User: The target is a Bet v I/Major latex protein domain-containing protein.

Target sequence: MALTGKLSVEVTLQTPAAKYFNIFITQFHKFQNICERIHEAKMHEGDNWHVPHSVKNWTLIVDGKPIKLKEKIEAIDKENKSVTYNFFDGDISKNYKVFKVFLQVFEKSDGGASIKFTIEYEKISENVEAPYGFLEFFEKSAKDIDSHLLKA

Starting minibinder: MFNIDEFIEESDLAETLEFKQYLVRVYIRTGGKPGGLSFKNSEGKEFTLKEAIEILYDYLERNQ

Co-folded model of the target and the binder:
């Protein structure tokens, strides 16, 4: 079994793509108030949540358990509506040497959108399970965000 | 929405077994509710968590 791998999940959204993508690049600091599975988010290094070298601390619920990790933005592509994150430290480093999360928001012809999350990972050992729980976490959190945006 | 066909195509048998075992644990923990993960095939047909587990089980039985 290979130590490196890639998993993805796609979520259909009712919110238009531009509006949906915008929340990730302007209101990332508010996700702990929007998503059931996000219990804490706070700045670790820096003062701007939406730039590549700021480091954030997260407490997430994955597979029914609280986990702690650090995140920083690697890249933002506003034209293609994508963001690349690095997850590291904390509970991530117990299992993964590399944990990159790529998201991209796509416009749909019916006026709605979809968001695709892709996890690229390297396990620390062959005994580590692939990060299936994070796919569930991303799908649930994406739906929570969509519901939030639709209530405005 | 998790595409089961794409997963099977991109995975070896050990990875497929690992995923089935993960879904069984989710099924037991949640009483059959997927938590936040939903399932489809490449034709767009949607499946329950129980049906997704059955699809993976049948695939593994045929390919051992």
């Amino acid at each position: 079994m290979a130590l490196t791998g890639k998993l993805s999940v796609e979520v259909t959204l009712q919110t238009p793509a531009a509006k949906y993508f915008n929340i990730f690049i302007t209101q990332f600091h508010k996700f702990q108030n929007i998503c059931e599975r996000i219990h804490e988010a706070k700045m670790h290094e820096g003062d701007n949540w939406h730039v590549p070298h700021s480091v954030k601390n997260w407490t997430l619920i994955v597979d029914g358990k609280p986990i702690k990790l650090k995140e920083k933005i690697e890249a933002i592509d506003k034209e293609n509506k994508s963001v690349t994150y690095n997850f590291f430290d904390g509970d991530i480093s117990k299992n993964y040497k590399v944990f990159k999360v790529f998201l991209q928001v796509f416009e749909k012809s019916d006026g709605g959108a979809s968001i695709k999350f892709t996890i690229e990972y390297e396990k620390i050992s062959e005994n580590v399970e692939a990060p299936y729980g994070f796919l569930e976490f991303f799908e649930k959190s994406a739906k929570d965000i969509d519901s939030h945006l639709l209530k405005a | 929405m998790f595409n089961i066909d794409e997963f099977i195509e991109e995975s070896d048998l050990a990875e497929t077994l690992e995923f089935k075992q993960y879904l069984v644990r989710v099924y037991i923990r949640t009483g059959g509710k997927p938590g936040g993960l939903s399932f489809k095939n490449s034709e767009g047909k949607e499946f329950t968590l129980k049906e997704a587990i059955e699809i993976l089980y049948d695939y593994l039985e045929r390919n051992q």

Reply: Every structure and change in binding described here is predicted, not measured.

User: Is it true that M1Y with E18W would leave binding to the target unaffected?

Reply: No, predicted binding drops, so the start remains the working design. At the binder's N-terminus, Y1 keeps the backbone pairing with target E10 but loses the hydrogen bond to target E139. In helix 2, W18 removes a negative charge beside target E129, but leaves target Y132 to lie against target M1, N127, V128 and E129. Either loss could outweigh the relieved repulsion.

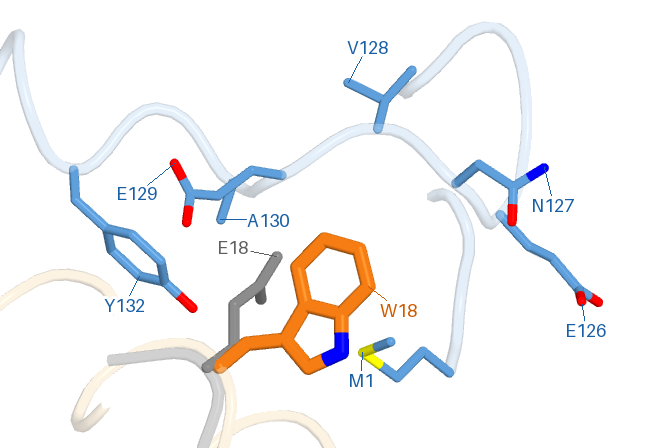
E18W is shown with the old side chain in gray, the new one in orange, and target residues including M1, E129 and Y132 in blue. In every panel, a dashed line is a polar contact in that particular model; the text counts only contacts that most of the models share.

User: If we introduced F19Q and G36Y, should we expect the binder to improve?

Reply: No, expect a steep decline, with no reliable bound arrangement. Binder F19, in helix 2, rests against target Y132, while the backbone of loop residue G36 hydrogen bonds to target E136. Glutamine gives up aromatic packing, and tyrosine may not fit where glycine does.

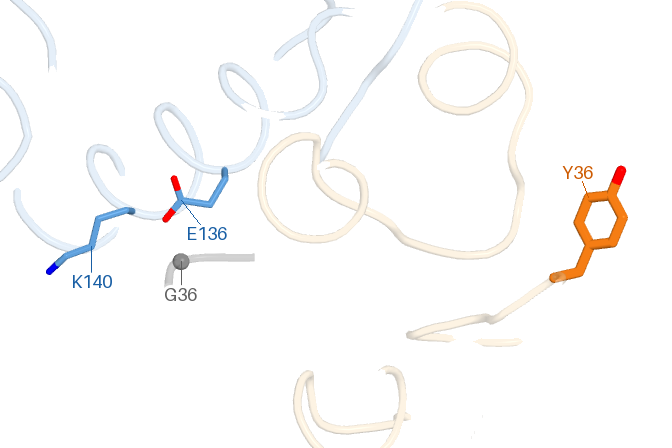
G36Y is overlaid on the earlier pose near target E136 and K140.

User: Is Y22R with L37F an upgrade?

Reply: No, a large predicted downgrade. Binder Y22, in helix 2, hydrogen bonds to target D63 and lies against target Y132 and G133, while loop residue L37 touches target E136. Arginine could complement this acidic area, but may replace the ring poorly, and phenylalanine may crowd the loop. The new contacts are too uncertain to tell.

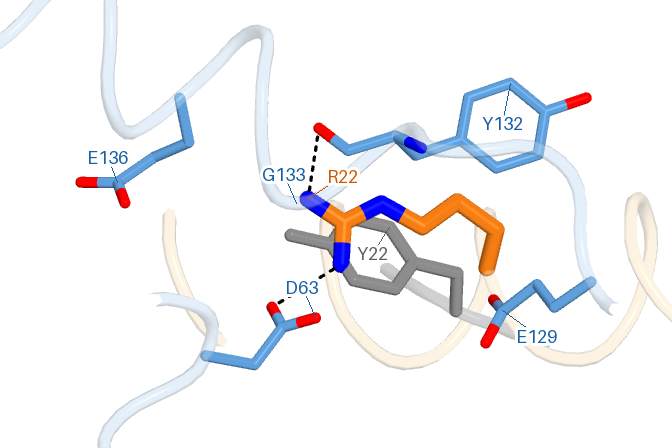
Y22R is shown with target D63, Y132 and G133.

User: If E15F and Y22I were the only differences from the working design, would binding remain the same?

Reply: No, it is predicted to fall sharply, and the binder cannot be placed with confidence. Binder E15, in helix 2, touches target M1, which phenylalanine might suit. However, isoleucine has neither the ring of Y22 nor its hydroxyl for bonding to target D63, a plausible cost.

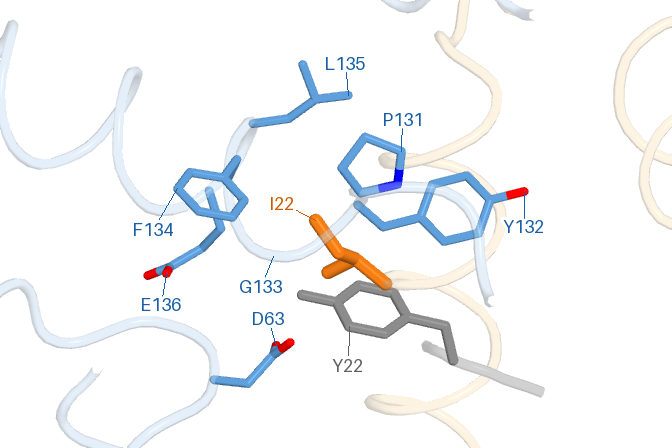
Y22I is laid onto the earlier pose beside target D63, Y132 and G133.

User: Is it true that F19Y with L37R would leave binding unaffected?

Reply: No, computed binding drops greatly, leaving no dependable pose. Tyrosine adds a hydroxyl where binder F19 meets target Y132, and burying that group can be costly. Arginine offers a positive charge near target E136, but may sacrifice leucine's compact packing.

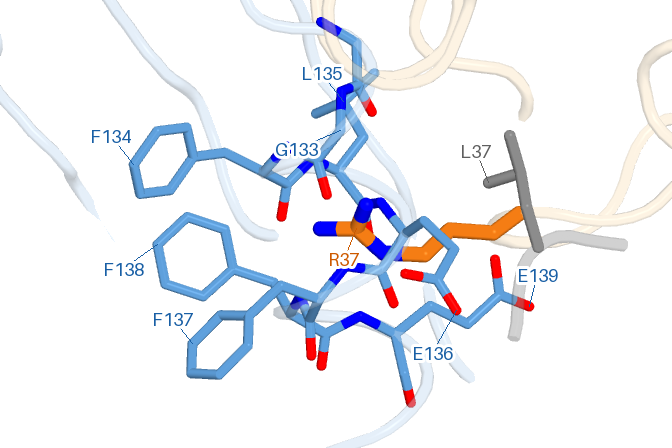
L37R is superimposed on the earlier pose near target L135, E136 and E139.

User: If we introduced M1S and S11H, should we expect improvement?

Reply: Yes, a large improvement is expected, and this becomes the working design. Binder S1 retains the hydrogen bonds to target E10 and E139, which use its backbone. In a binder loop, S11 has no lasting contact, whereas the longer H11 hydrogen bonds to the backbone of target K6, on a strand. Binder L37 also gains packing against target L135. The histidine bond may be a useful anchor, though this step does not isolate it.

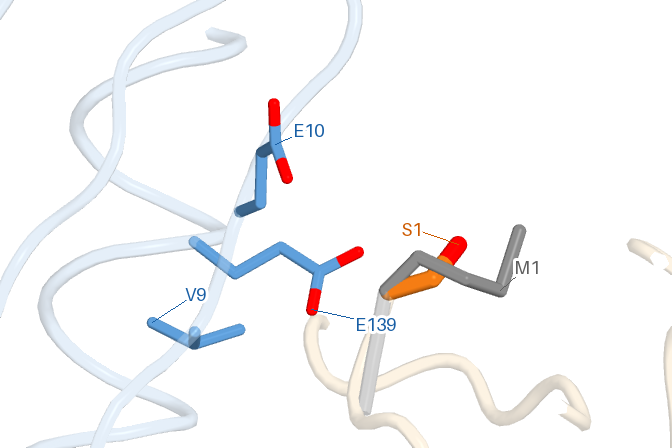
M1S is shown beside target V9, E10 and E139.

User: Is E18D with R25E an upgrade?

Reply: No, a severe predicted downgrade, without a trustworthy pose. Binder R25, in helix 2, forms a salt bridge with target E129, so glutamate there probably turns attraction into repulsion. Aspartate also shortens the side chain at binder position 18, which hydrogen bonds to target Y132.

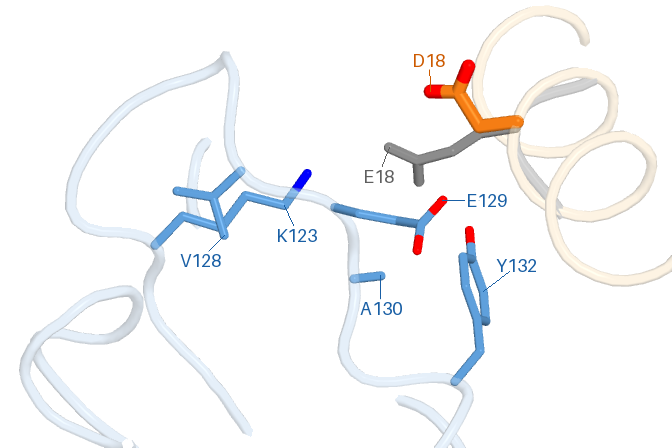
E18D is overlaid on the earlier pose near target E129 and Y132.

User: If S1M and G31Q were the only differences, would binding remain the same?

Reply: No, modelled binding decreases sharply, and the binder's placement becomes uncertain. The contacts do not explain this: methionine makes the same backbone bonds in the starting design, and binder G31 has no stable target contact. Its loop may need glycine's flexibility.

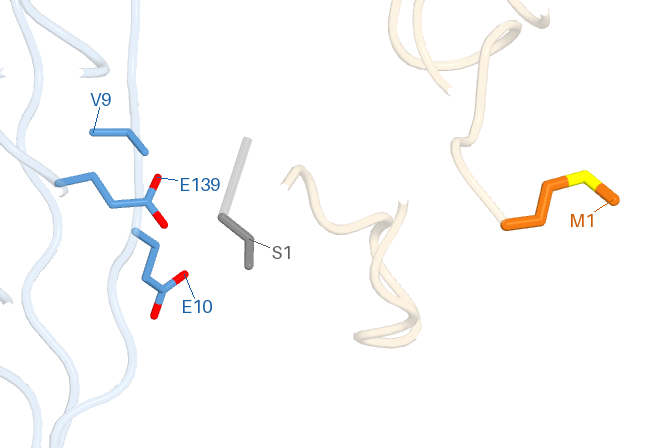
S1M is laid onto the earlier pose beside target V9, E10 and E139.

User: Is it true that E10S with R29A would leave binding unaffected?

Reply: No, predicted binding rises, and both edits carry forward. Binder position 10, in helix 1, makes no persistent contact before or after, while A29, in helix 2, loses arginine's salt bridge to target D63. The contacts therefore do not account for the gain. Removing a glutamate might help against an acidic target surface.

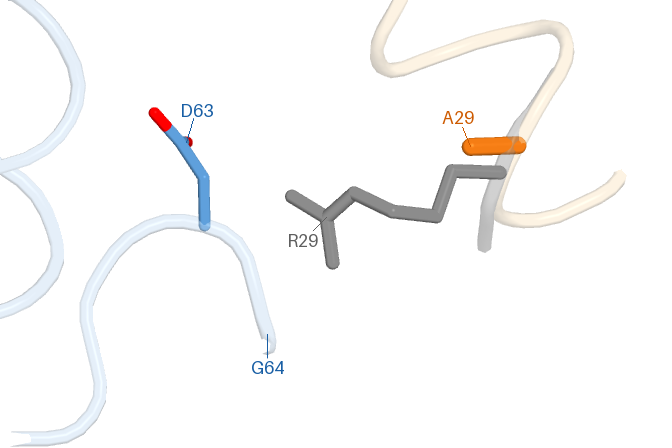
R29A is shown near target D63 and G64.

User: If we introduced E18N and Y22H, should we expect improvement?

Reply: No, expect a large decline, with no clear bound position. Binder E18 and Y22 both lie against target E129 and Y132. Asparagine removes a like charge but has less reach, and histidine may be too short to preserve tyrosine's hydrogen bond to target D63.

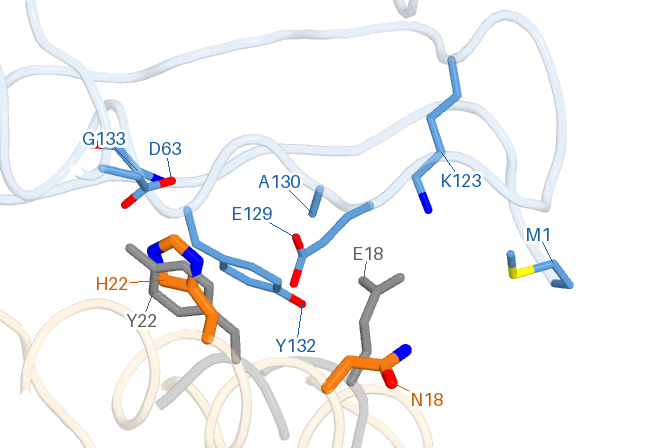
Y22H and E18N are shown with target D63, E129, Y132 and G133.

User: Is F2L with A29R an upgrade?

Reply: Yes, a predicted upgrade, and both edits join the working design. Binder R29 restores the salt bridge to target D63, and binder Y22 gains a hydrogen bond to the backbone of target G133. Near the binder's N-terminus, F2 rests on target L135, whereas L2 only grazes target S8, V9 and L135. The restored bridge plausibly helps, which would suggest that the earlier gain comes from E10S, though neither is isolated.

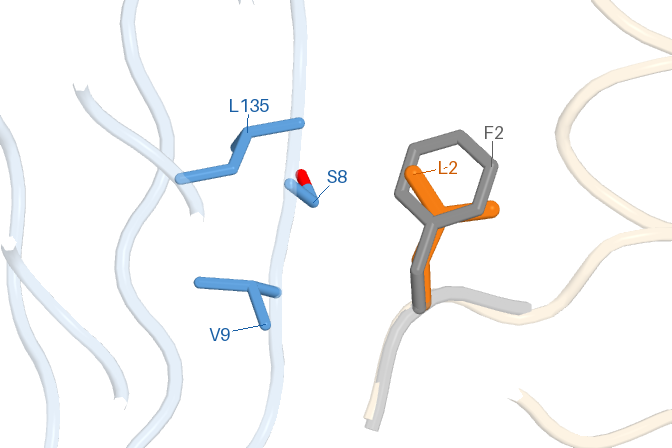
F2L is shown beside target S8, V9 and L135.

User: If S1L and F19S were the only differences, would binding remain the same?

Reply: No, it is expected to decrease greatly, and no convincing pose emerges. Leucine could in principle keep the backbone bonds of binder S1. Small, polar serine cannot reproduce the packing of binder F19 against target Y132, making it the likelier culprit.

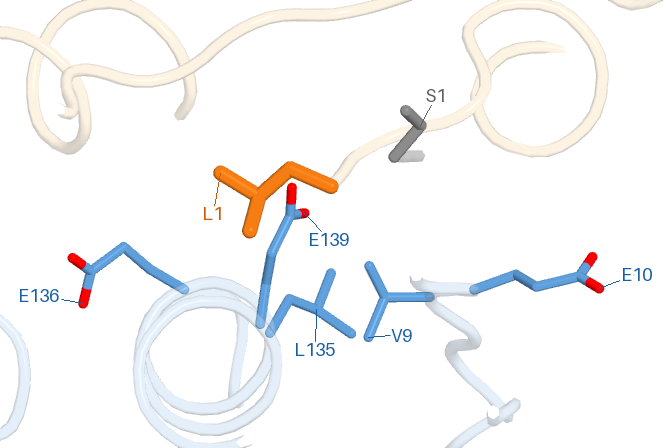
S1L is superimposed on the earlier pose near target V9, E10 and E139.

User: Is it true that S1M with G35H would leave binding unaffected?

Reply: Yes, essentially unaffected in the prediction, so neither edit is kept. Binder M1 preserves the backbone bonds to target E10 and E139. Loop residue G35 only brushes target E136, while H35 rests against it and forms a backbone hydrogen bond to target R37, without evident benefit. Methionine's tolerance here hints that S11H drives the earlier gain with M1S, and G31Q the loss with S1M.

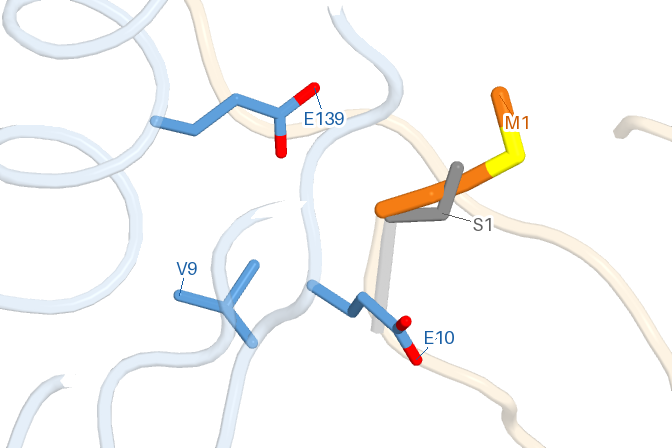
S1M is shown with target V9, E10 and E139.

User: If we introduced H11Y and G36Y, should we expect improvement?

Reply: No, expect a major decline. Binder Y11 keeps the bond to target K6 and adds packing against target L7. However, binder Y36 touches target E136 without glycine's backbone hydrogen bond, and binder E15 loses its backbone bond to target Y132. Both steps containing G36Y fare badly, suggesting that bulk distorts this loop.

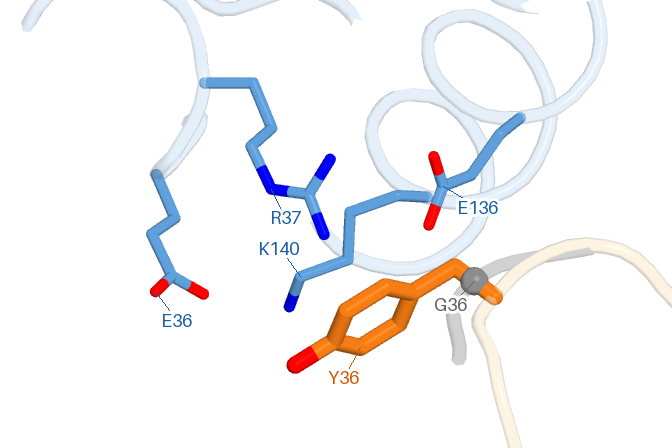
G36Y is shown among target E36, R37, E136 and K140.

User: Is L2V with E18D an upgrade?

Reply: No, more of a predicted sidegrade, so the working design stands. Binder V2 settles against target L135, and D18 keeps the hydrogen bond to target Y132 while exchanging contact with target E129 for target M1. Binder E6 and K40 gain salt bridges to target K116 and E10 respectively, and binder F19 reaches target L135. Possibly offsetting this, binder F7 and E15 lose contacts with target Y132, as does binder Y22 with target E129. Tolerance of E18D here points to R25E in their earlier pairing.

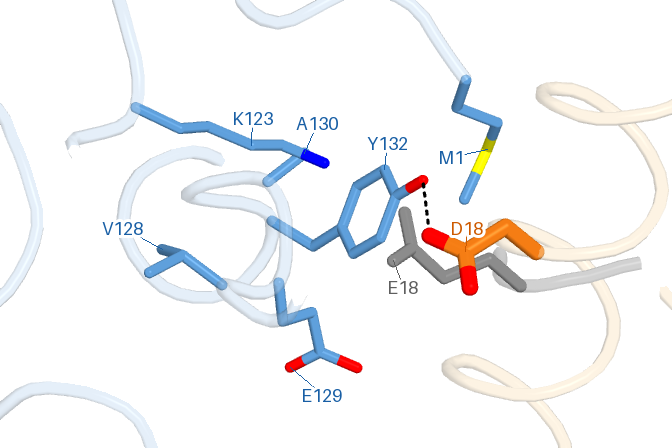
E18D is shown near target M1, E129 and Y132.

User: If E18Y and L37K were the only differences, would binding remain the same?

Reply: No, computed binding falls steeply, and the new contacts cannot be trusted. Tyrosine may crowd the space that binder E18 occupies beside target E129 and Y132. Lysine could attract target E136, but is probably a poorer partner than binder L37 for the hydrophobic target L135.

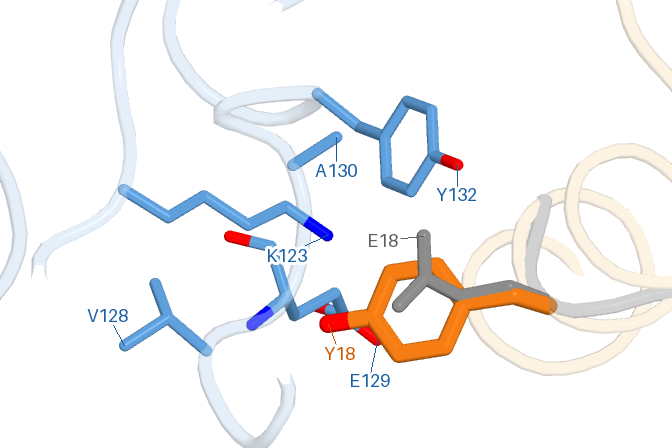
E18Y is overlaid on the earlier pose beside target E129 and Y132.

User: Which design comes out best overall?

Reply: The one carrying M1S, F2L, E10S and S11H, with R29 restored. Its interface is confidently modelled, and it is predicted to bind far better than the start.

Final sequence: SLNIDEFIESHDLAETLEFKQYLVRVYIRTGGKPGGLSFKNSEGKEFTLKEAIEILYDYLERNQ

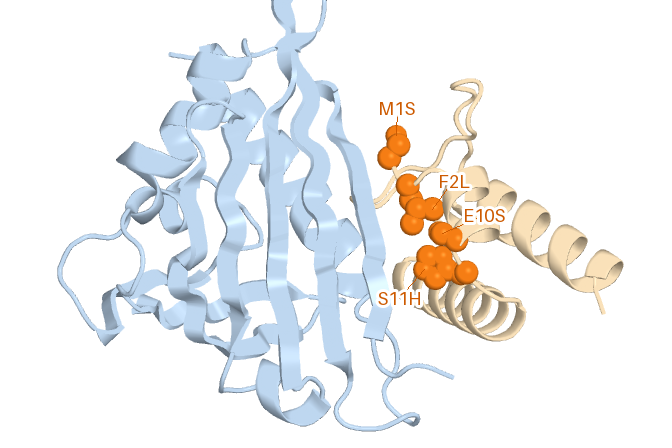
The whole final complex shows the target in pale blue and the binder in pale orange, with side chains that differ from the start as orange spheres.

User: What does this target want from a binder?

Reply: The predictions favor aromatic F19 and Y22 in helix 2 against target Y132, with the Y22 hydroxyl available to target D63. They favor positive R25 and R29 opposite target E129 and D63, although R29 can be lost in an improving step. Binder position 18 accepts glutamate or aspartate, both of which hydrogen bond to target Y132.

Outside that helix, they favor a side chain such as H11 that reaches the backbone of target K6, and backbone pairing between binder position 1 and target E10. Leucine or valine appears sufficient at binder position 2, and serine suits position 10. In the binder's loop, flexible G36, aliphatic L37 and hydrogen-bonding S38 hold the target helix at L135, E136 and E139.

Because the edits come in pairs, individual blame remains an inference. Still, the predictions argue against replacing binder F19 or Y22, reversing the charge at 25, putting large rings at 18 or 36, replacing G31, or making 37 charged or aromatic. Even on this acidic surface, added positive charge appears a poor trade for close packing.